Mutations in a minibinder against a Nocardia CSD domain-containing protein

Target, the Nocardia CSD domain-containing protein: MKTGIVAWYDVKLGYGFIARGAGEKDLFVHFSGLADRDARIPVAGDAVVFDIEVGLRGPKAVNARILAGPGGEPQPAAVPERR

Starting minibinder: GPGEGYSPAQIRAAREAVRKRAEKEGASEYTVMGLEASLESFLKALKEGKLPPLQQLLSARALVQKASFLSKEDKKAFIAIIDGFKARLEKAAQ

Predicted structure:
Amino acid sequence: MKTGIVAWYDVKLGYGFIARGAGEKDLFVHFSGLADRDARIPVAGDAVVFDIEVGLRGPKAVNARILAGPGGEPQPAAVPERR
Amino acid sequence: GPGEGYSPAQIRAAREAVRKRAEKEGASEYTVMGLEASLESFLKALKEGKLPPLQQLLSARALVQKASFLSKEDKKAFIAIIDGFKARLEKAAQ
Repeated sequence: MKTGIVAWYDVKLGYGFIARGAGEKDLFVHFSGLADRDARIPVAGDAVVFDIEVGLRGPKAVNARILAGPGGEPQPAAVPERR
Repeated sequence: GPGEGYSPAQIRAAREAVRKRAEKEGASEYTVMGLEASLESFLKALKEGKLPPLQQLLSARALVQKASFLSKEDKKAFIAIIDGFKARLEKAAQ
């Protein structure tokens, strides 16, 4: 079980990337790798927990679940544009 | 069902087409990963007697349209799978 911060997620294309620790490349995550039960669409800055599945095309996040929204707050809904 | 464009055989054929095109013609690794993940999820949904969520179908369609490495024929086959699921979702929502 790993943690990271969503770097970006494109809802139109259904995938994005999770930033991990120092020296780690961003990790691919697809819509089908998001945990179904609590699905809101990830946004940049979300803290997430996930597992890594390594296939023929390299690593990707699976069972990804949002822990907190941007700024560390529990996320009840998509974050409004901040000012 | 059979003849609606989203049978397990059609989904497996689309997966193979994506893999072969990616290997031969060079392709965006992440676009390929996204397409493969969508097709794998569609096959699982059929095996479980479920329907993919609408957002997943819309996202898969957008990915296919971006996938320049796929032939027009491969794109049509993939879209047929997606549209088959979408039609079932629309009918189930009635």

All structures and effects described here were predicted, and none was measured.

Round 1. Introduced into the starting design, the first reference, Q56->Y + L63->K greatly weakened predicted binding. Both binder positions lay in helix 3, with Q56 against target F31 and L63 against target L13 and Y15. The variant could not be placed reliably. Lysine may have suited its nonpolar neighbors poorly, although the bulkier tyrosine could also have interfered.

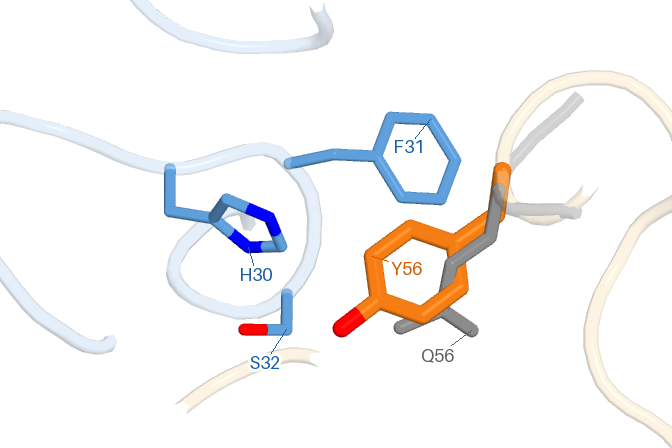
Q56->Y near target H30, F31 and S32, overlaid on the reference pose, with the old side chain gray, the new one orange and target residues blue. Each close-up shows one of several predicted models, with close polar atoms joined by dashes; a bond that most other predictions lack is treated as absent in the text.

Round 2. For the A37->L + E40->W + S41->V variant, the modelled interface bound far worse. In binder helix 2, A37 had rested on target H30, while E40 and S41 only grazed target K60 and S32. No dependable complex emerged, possibly because three larger hydrophobic side chains crowded this face.

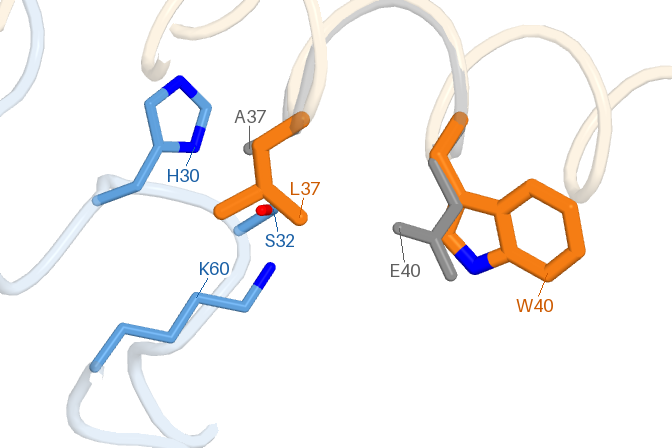
A37->L and E40->W near target H30, S32 and K60, overlaid on the reference pose.

Round 3. Predicted binding under E29->P + L63->V was severely impaired, and the binding mode became uncertain. Binder E29 had only brushed target R57, but proline removed its charge and constrained the backbone of helix 2. Valine, shorter and less favorable in helices, may not have reached target L13 and Y15 as L63 had.

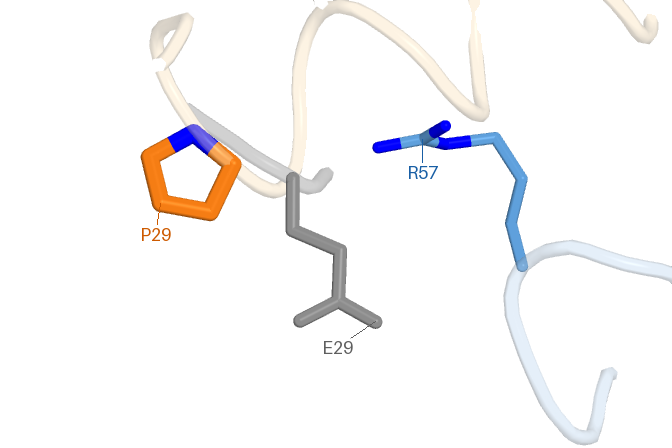
E29->P near target R57, overlaid on the reference pose.

Round 4. G34->V + Q55->A gave a large loss in predicted binding. Binder G34 had formed a backbone hydrogen bond to target H30, and Q55 had bonded to the backbone of target V11 while contacting F31. The new geometry was unresolved. Valine may have obstructed the close approach of helix 2, and alanine lacked the amide of Q55.

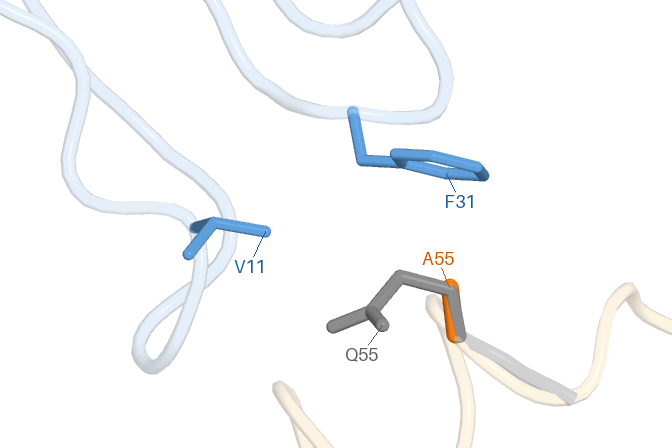
Q55->A near target V11 and F31, overlaid on the reference pose.

Round 5. The Q55->F + Q56->L + A62->V variant showed much poorer predicted binding, with no trustworthy placement. The two binder glutamines had contacted target F31, and A62 had met target K12. Greater hydrophobicity might seem suited to F31, but phenylalanine could not supply the hydrogen bond from Q55 to target V11, one possible cost among three changes.

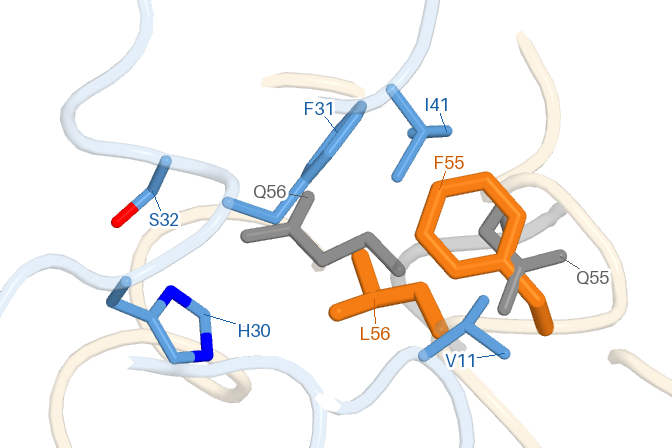
Q55->F and Q56->L with target V11, H30, F31, S32 and I41.

Round 6. The computed effect of Q55->E + L63->M was strongly unfavorable for binding, and the pose was left in doubt. Glutamate kept the shape of binder Q55 but lost the hydrogen-bond donor that had presumably engaged the target V11 backbone. Methionine kept a nonpolar group for target L13 and Y15, though its effect was not isolated.

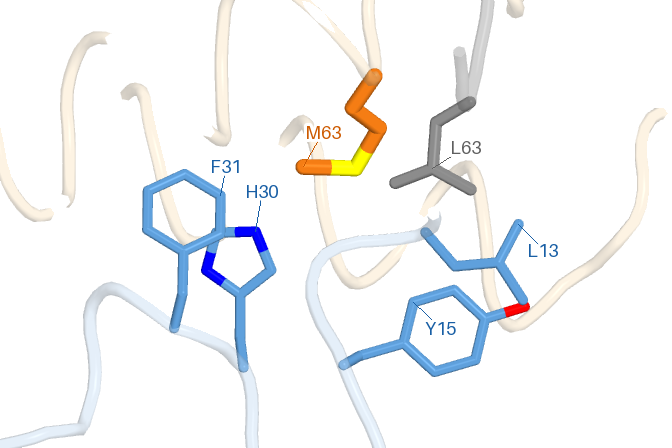
L63->M with target L13, Y15, H30 and F31.

Round 7. Engineered into the reference, M33->Y + E36->I + L63->M sharply loosened predicted binding. Binder M33 had lain against target F28 and R57, and E36 had formed a salt bridge with R57. No credible arrangement was found. Isoleucine could not pair with arginine, and a rigid ring may have fitted less well than methionine. The repeated helix 3 mutation again had no separate test.

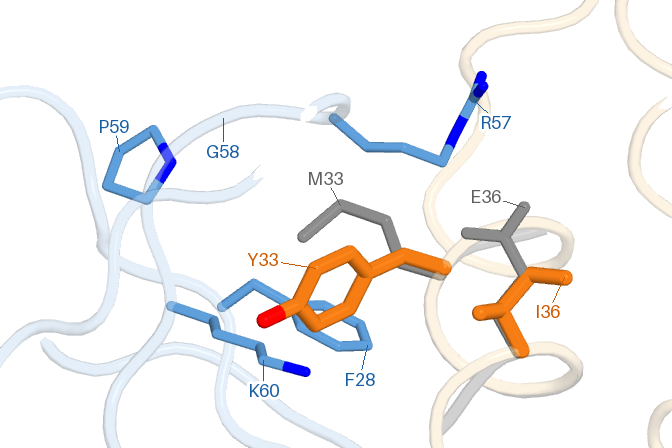
M33->Y and E36->I near target F28, R57, P59 and K60, overlaid on the reference pose.

Round 8. The E29->D + A37->N variant was predicted to bind far worse and did not dock convincingly. Aspartate kept the charge of binder E29, near target R57, but shortened its reach. Asparagine added polar bulk where A37 had met target H30. Both replacements also tend to destabilize helices, which may have contributed.

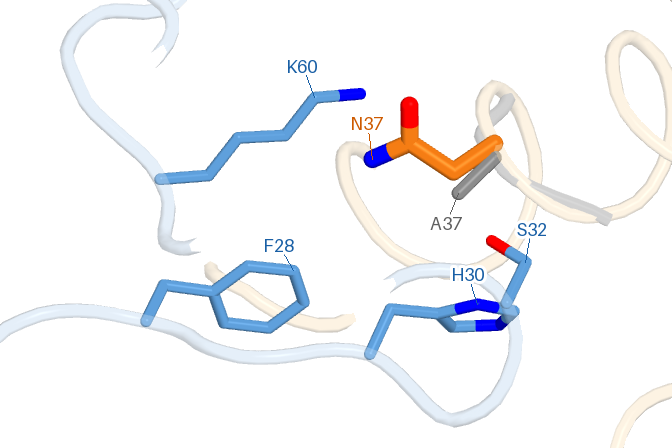
A37->N near target F28, H30, S32 and K60, overlaid on the reference pose.

Round 9. Predicted binding under G34->A + A62->E was improved, and this variant became the reference. Binder A34 retained the backbone hydrogen bond to target H30 and added contact with Y15, suggesting room for a methyl group. Binder E62 stayed against target K12 and gained a salt bridge to it. Either gain could have outweighed the losses: binder S59 no longer bonded to the target K12 backbone, L63 left target Y15, and K66 left target L13.

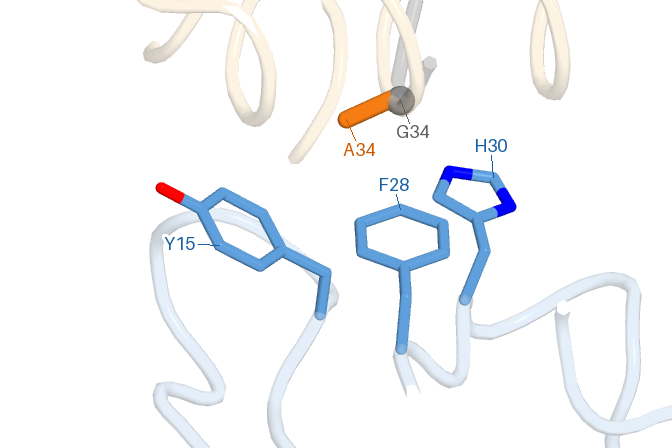
G34->A with target Y15, F28 and H30.

Round 10. S28->P + Y30->R produced a gain in predicted binding and was carried forward. Binder loop position 28 had no stable target contact before or after. Binder R30 lay against target Y15 and F17, as the tyrosine had, and arginine is well suited to aromatic faces. Elsewhere, binder E29 gained a salt bridge to target R57, A34 reached target F28, and S59 recovered its bond to the target K12 backbone, while L63 left target L13. Either mutation may have caused this resettling.

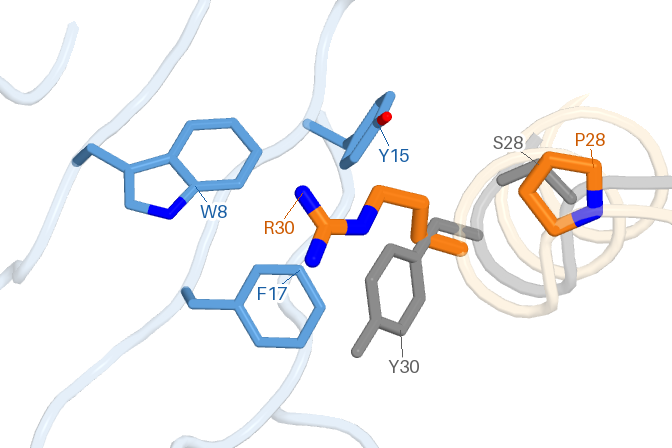
Y30->R and S28->P with target W8, Y15 and F17.

Round 11. The S38->A + P53->D + Q55->I variant showed far poorer predicted binding. In helix 2, binder A38 lost the serine's hydrogen bond to target H30 and scarcely reached it. In the loop, D53 kept the proline's contact with target F31 but not with R37. I55 only skimmed target V11 and F31, whereas Q55 had rested on F31. Binder A34, S59 and E62 also lost interactions with target F28, K12 and L13, respectively, suggesting a broadly loosened interface.

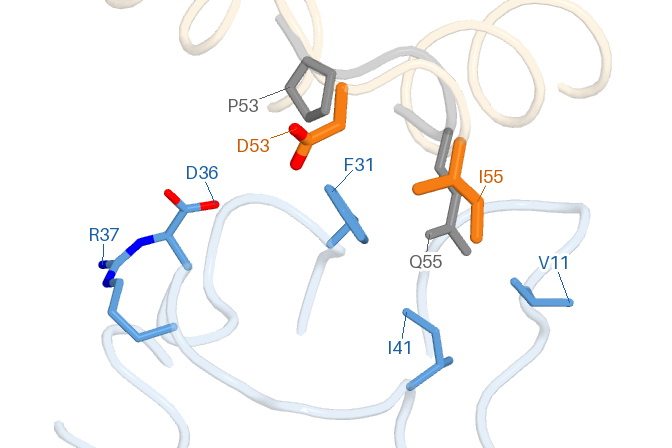
P53->D and Q55->I with target V11, F31, D36, R37 and I41.

Round 12. The modelled effect of V32->F + A34->L + A37->P was highly unfavorable for binding, leaving no reliable complex. Binder V32 had contacted target R57, A34 had fitted against target Y15, F28 and H30, and A37 had also met H30. Leucine may have overfilled the space at position 34, and proline may have distorted helix 2.

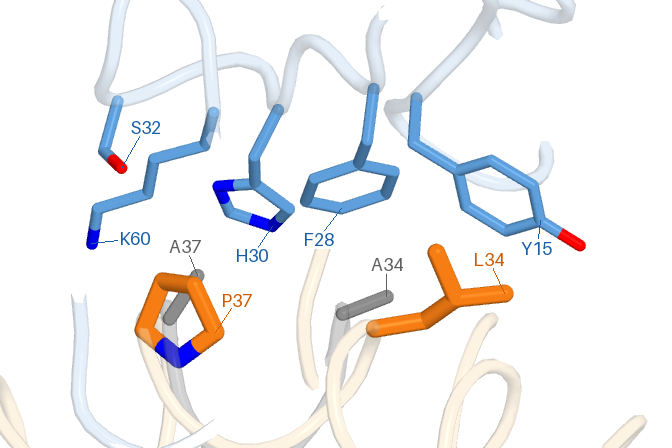
A34->L and A37->P with target Y15, F28, H30, S32 and K60.

Round 13. Added to the reference, Q10->F + A27->P + Q56->E greatly weakened predicted binding. Binder positions 10, in helix 1, and 27, in a loop, made no lasting target contact in either design. Binder E56 remained against target F31 and even gained a salt bridge to target R37. The contacts did not explain the loss.

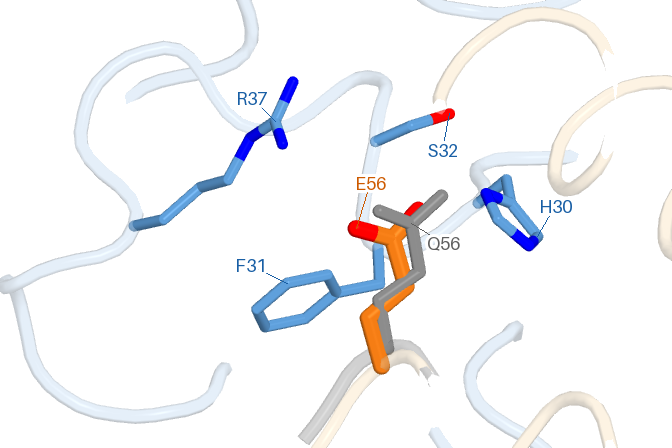
Q56->E with target H30, F31, S32 and R37.

Round 14. For the E29->L + E36->K variant, the computed interface bound much worse and had no well-defined geometry. Both binder glutamates had formed salt bridges with target R57. One became neutral and the other positive, which probably replaced attraction with repulsion.

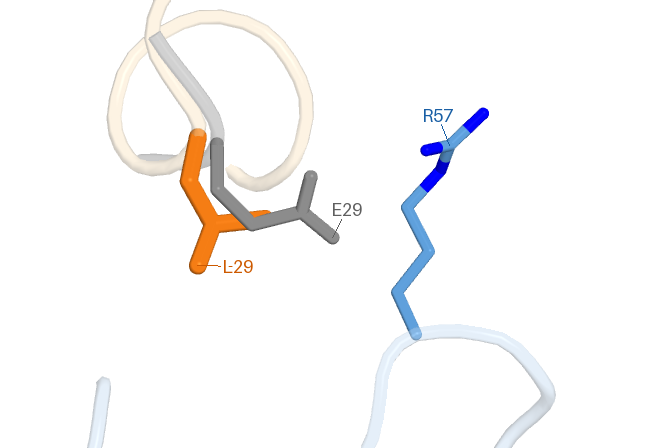
E29->L near target R57, overlaid on the reference pose.

Round 15. Predicted binding under A14->V + A27->P + S41->A was improved, and all three mutations entered the reference. Binder positions 14, in helix 1, and 27 stayed clear of steady target contact, and A41 grazed target S32 as the serine had. No new contact accounted for the gain, which may have arisen within the binder's fold. The presence of P27 suggested that it had not alone caused the loss in round 13.

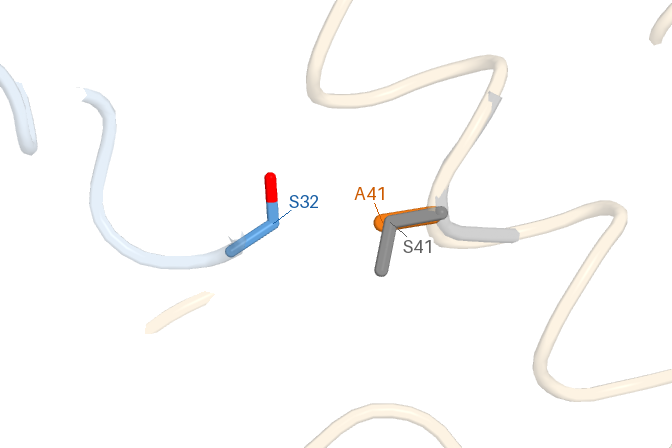
S41->A with target S32.

Round 16. M33->E + E36->A led to a large loss in predicted binding and an unreliable pose. Alanine removed the salt bridge from binder E36 to target R57. Glutamate at position 33 offered a nearby charge, but displaced the methionine that had covered target F28 and R57. Moving the acid was evidently no substitute for the original pair.

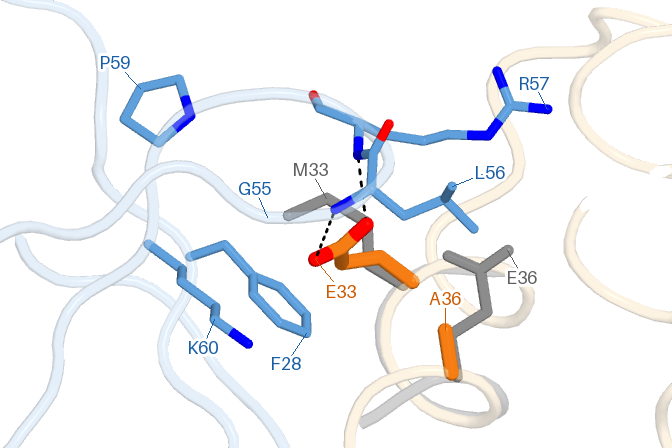
M33->E and E36->A with target F28, R57, P59 and K60.

Round 17. The S59->D + K66->I variant showed much poorer predicted binding and could not be positioned with confidence. Binder S59 had hydrogen-bonded to the backbone of target V11 and K12 and contacted L13, and aspartate lacked its hydroxyl donor. Isoleucine removed the positive charge of binder K66 near target K12, but any relief of repulsion was insufficient.

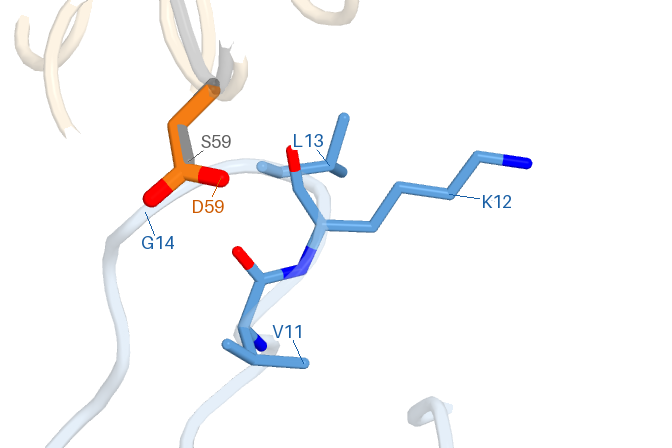
S59->D near target V11, K12, L13 and G14, overlaid on the reference pose.

Round 18. The predicted effect of V32->I + M33->A was strongly unfavorable for binding, with no settled pose. Isoleucine only modestly enlarged binder V32, beside target R57. Alanine removed most of the side chain that had spanned target F28 and R57, making position 33 the likelier, though unproven, cause.

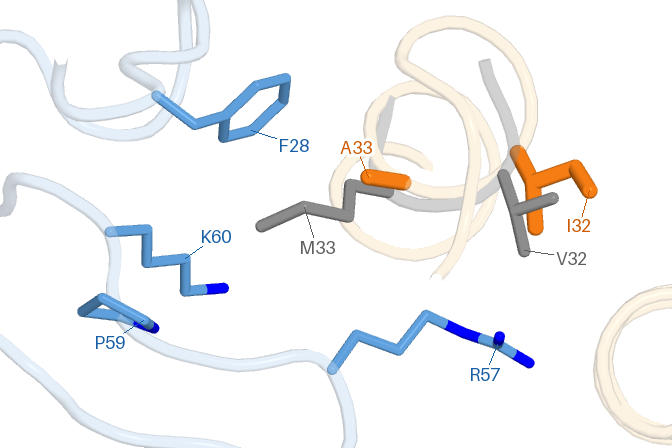
M33->A and V32->I near target F28, R57, P59 and K60, overlaid on the reference pose.

Round 19. Engineered into the reference, R30->T + A34->V + Q56->E greatly loosened predicted binding. Binder T30 still contacted target Y15 and F17 but lacked the hydrogen bond that R30 had by then formed to Y15. V34 touched target Y15, F28 and H30 but lost the backbone bond to H30, consistent with crowding. E56 remained on target F31. Binder E29 also lost its salt bridge to target R57, and Q55 left target F31.

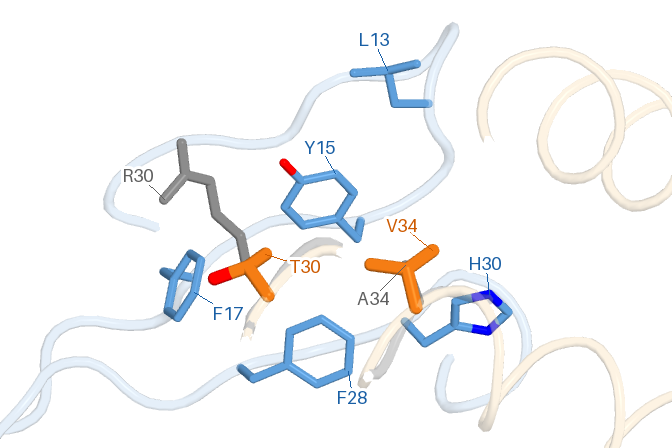
A34->V and R30->T with target L13, Y15, F17, F28 and H30.

The best design was that of round 15, carrying A14->V + A27->P + S28->P + Y30->R + G34->A + S41->A + A62->E. Its interface was confidently modelled, and its predicted binding was far better than that of the start.

Final minibinder: GPGEGYSPAQIRAVREAVRKRAEKEGPPERTVMALEASLEAFLKALKEGKLPPLQQLLSARELVQKASFLSKEDKKAFIAIIDGFKARLEKAAQ

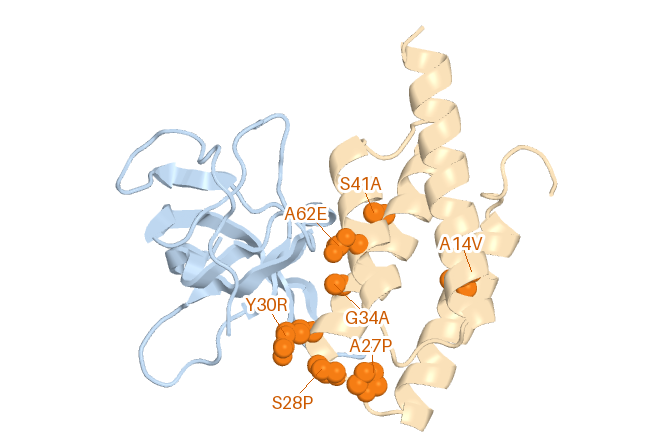
The final complex, with the target pale blue, the binder pale orange and the side chains that differ from the start as orange spheres.

The predictions favored a binder that met the target's aromatic surface closely with helix 2, although no mutation was tested alone. The favored residues were arginine at binder position 30 over target Y15 and F17, methionine at 33 against target F28 and R57, alanines at 34 and 37 beside target H30, and serine at 38 to bond with H30. Target R57 was best served by glutamates at binder positions 29 and 36, with valine at 32 alongside.

On the other side of the interface, the predictions favored binder P53, Q55 and Q56 around target F31, and hydrogen-bond donors at 55 and 59 for the backbone of target V11 and K12. Binder E62 was retained, though it finally contacted target L13 and no longer bridged to K12. Binder L63 lost its steady contacts, yet no variant replacing it had improved. The changes to avoid, as far as these combinations showed, were anything larger than alanine at binder positions 34 and 37, replacement of M33, Q55, Q56 or S59, and removal of the acids facing target R57.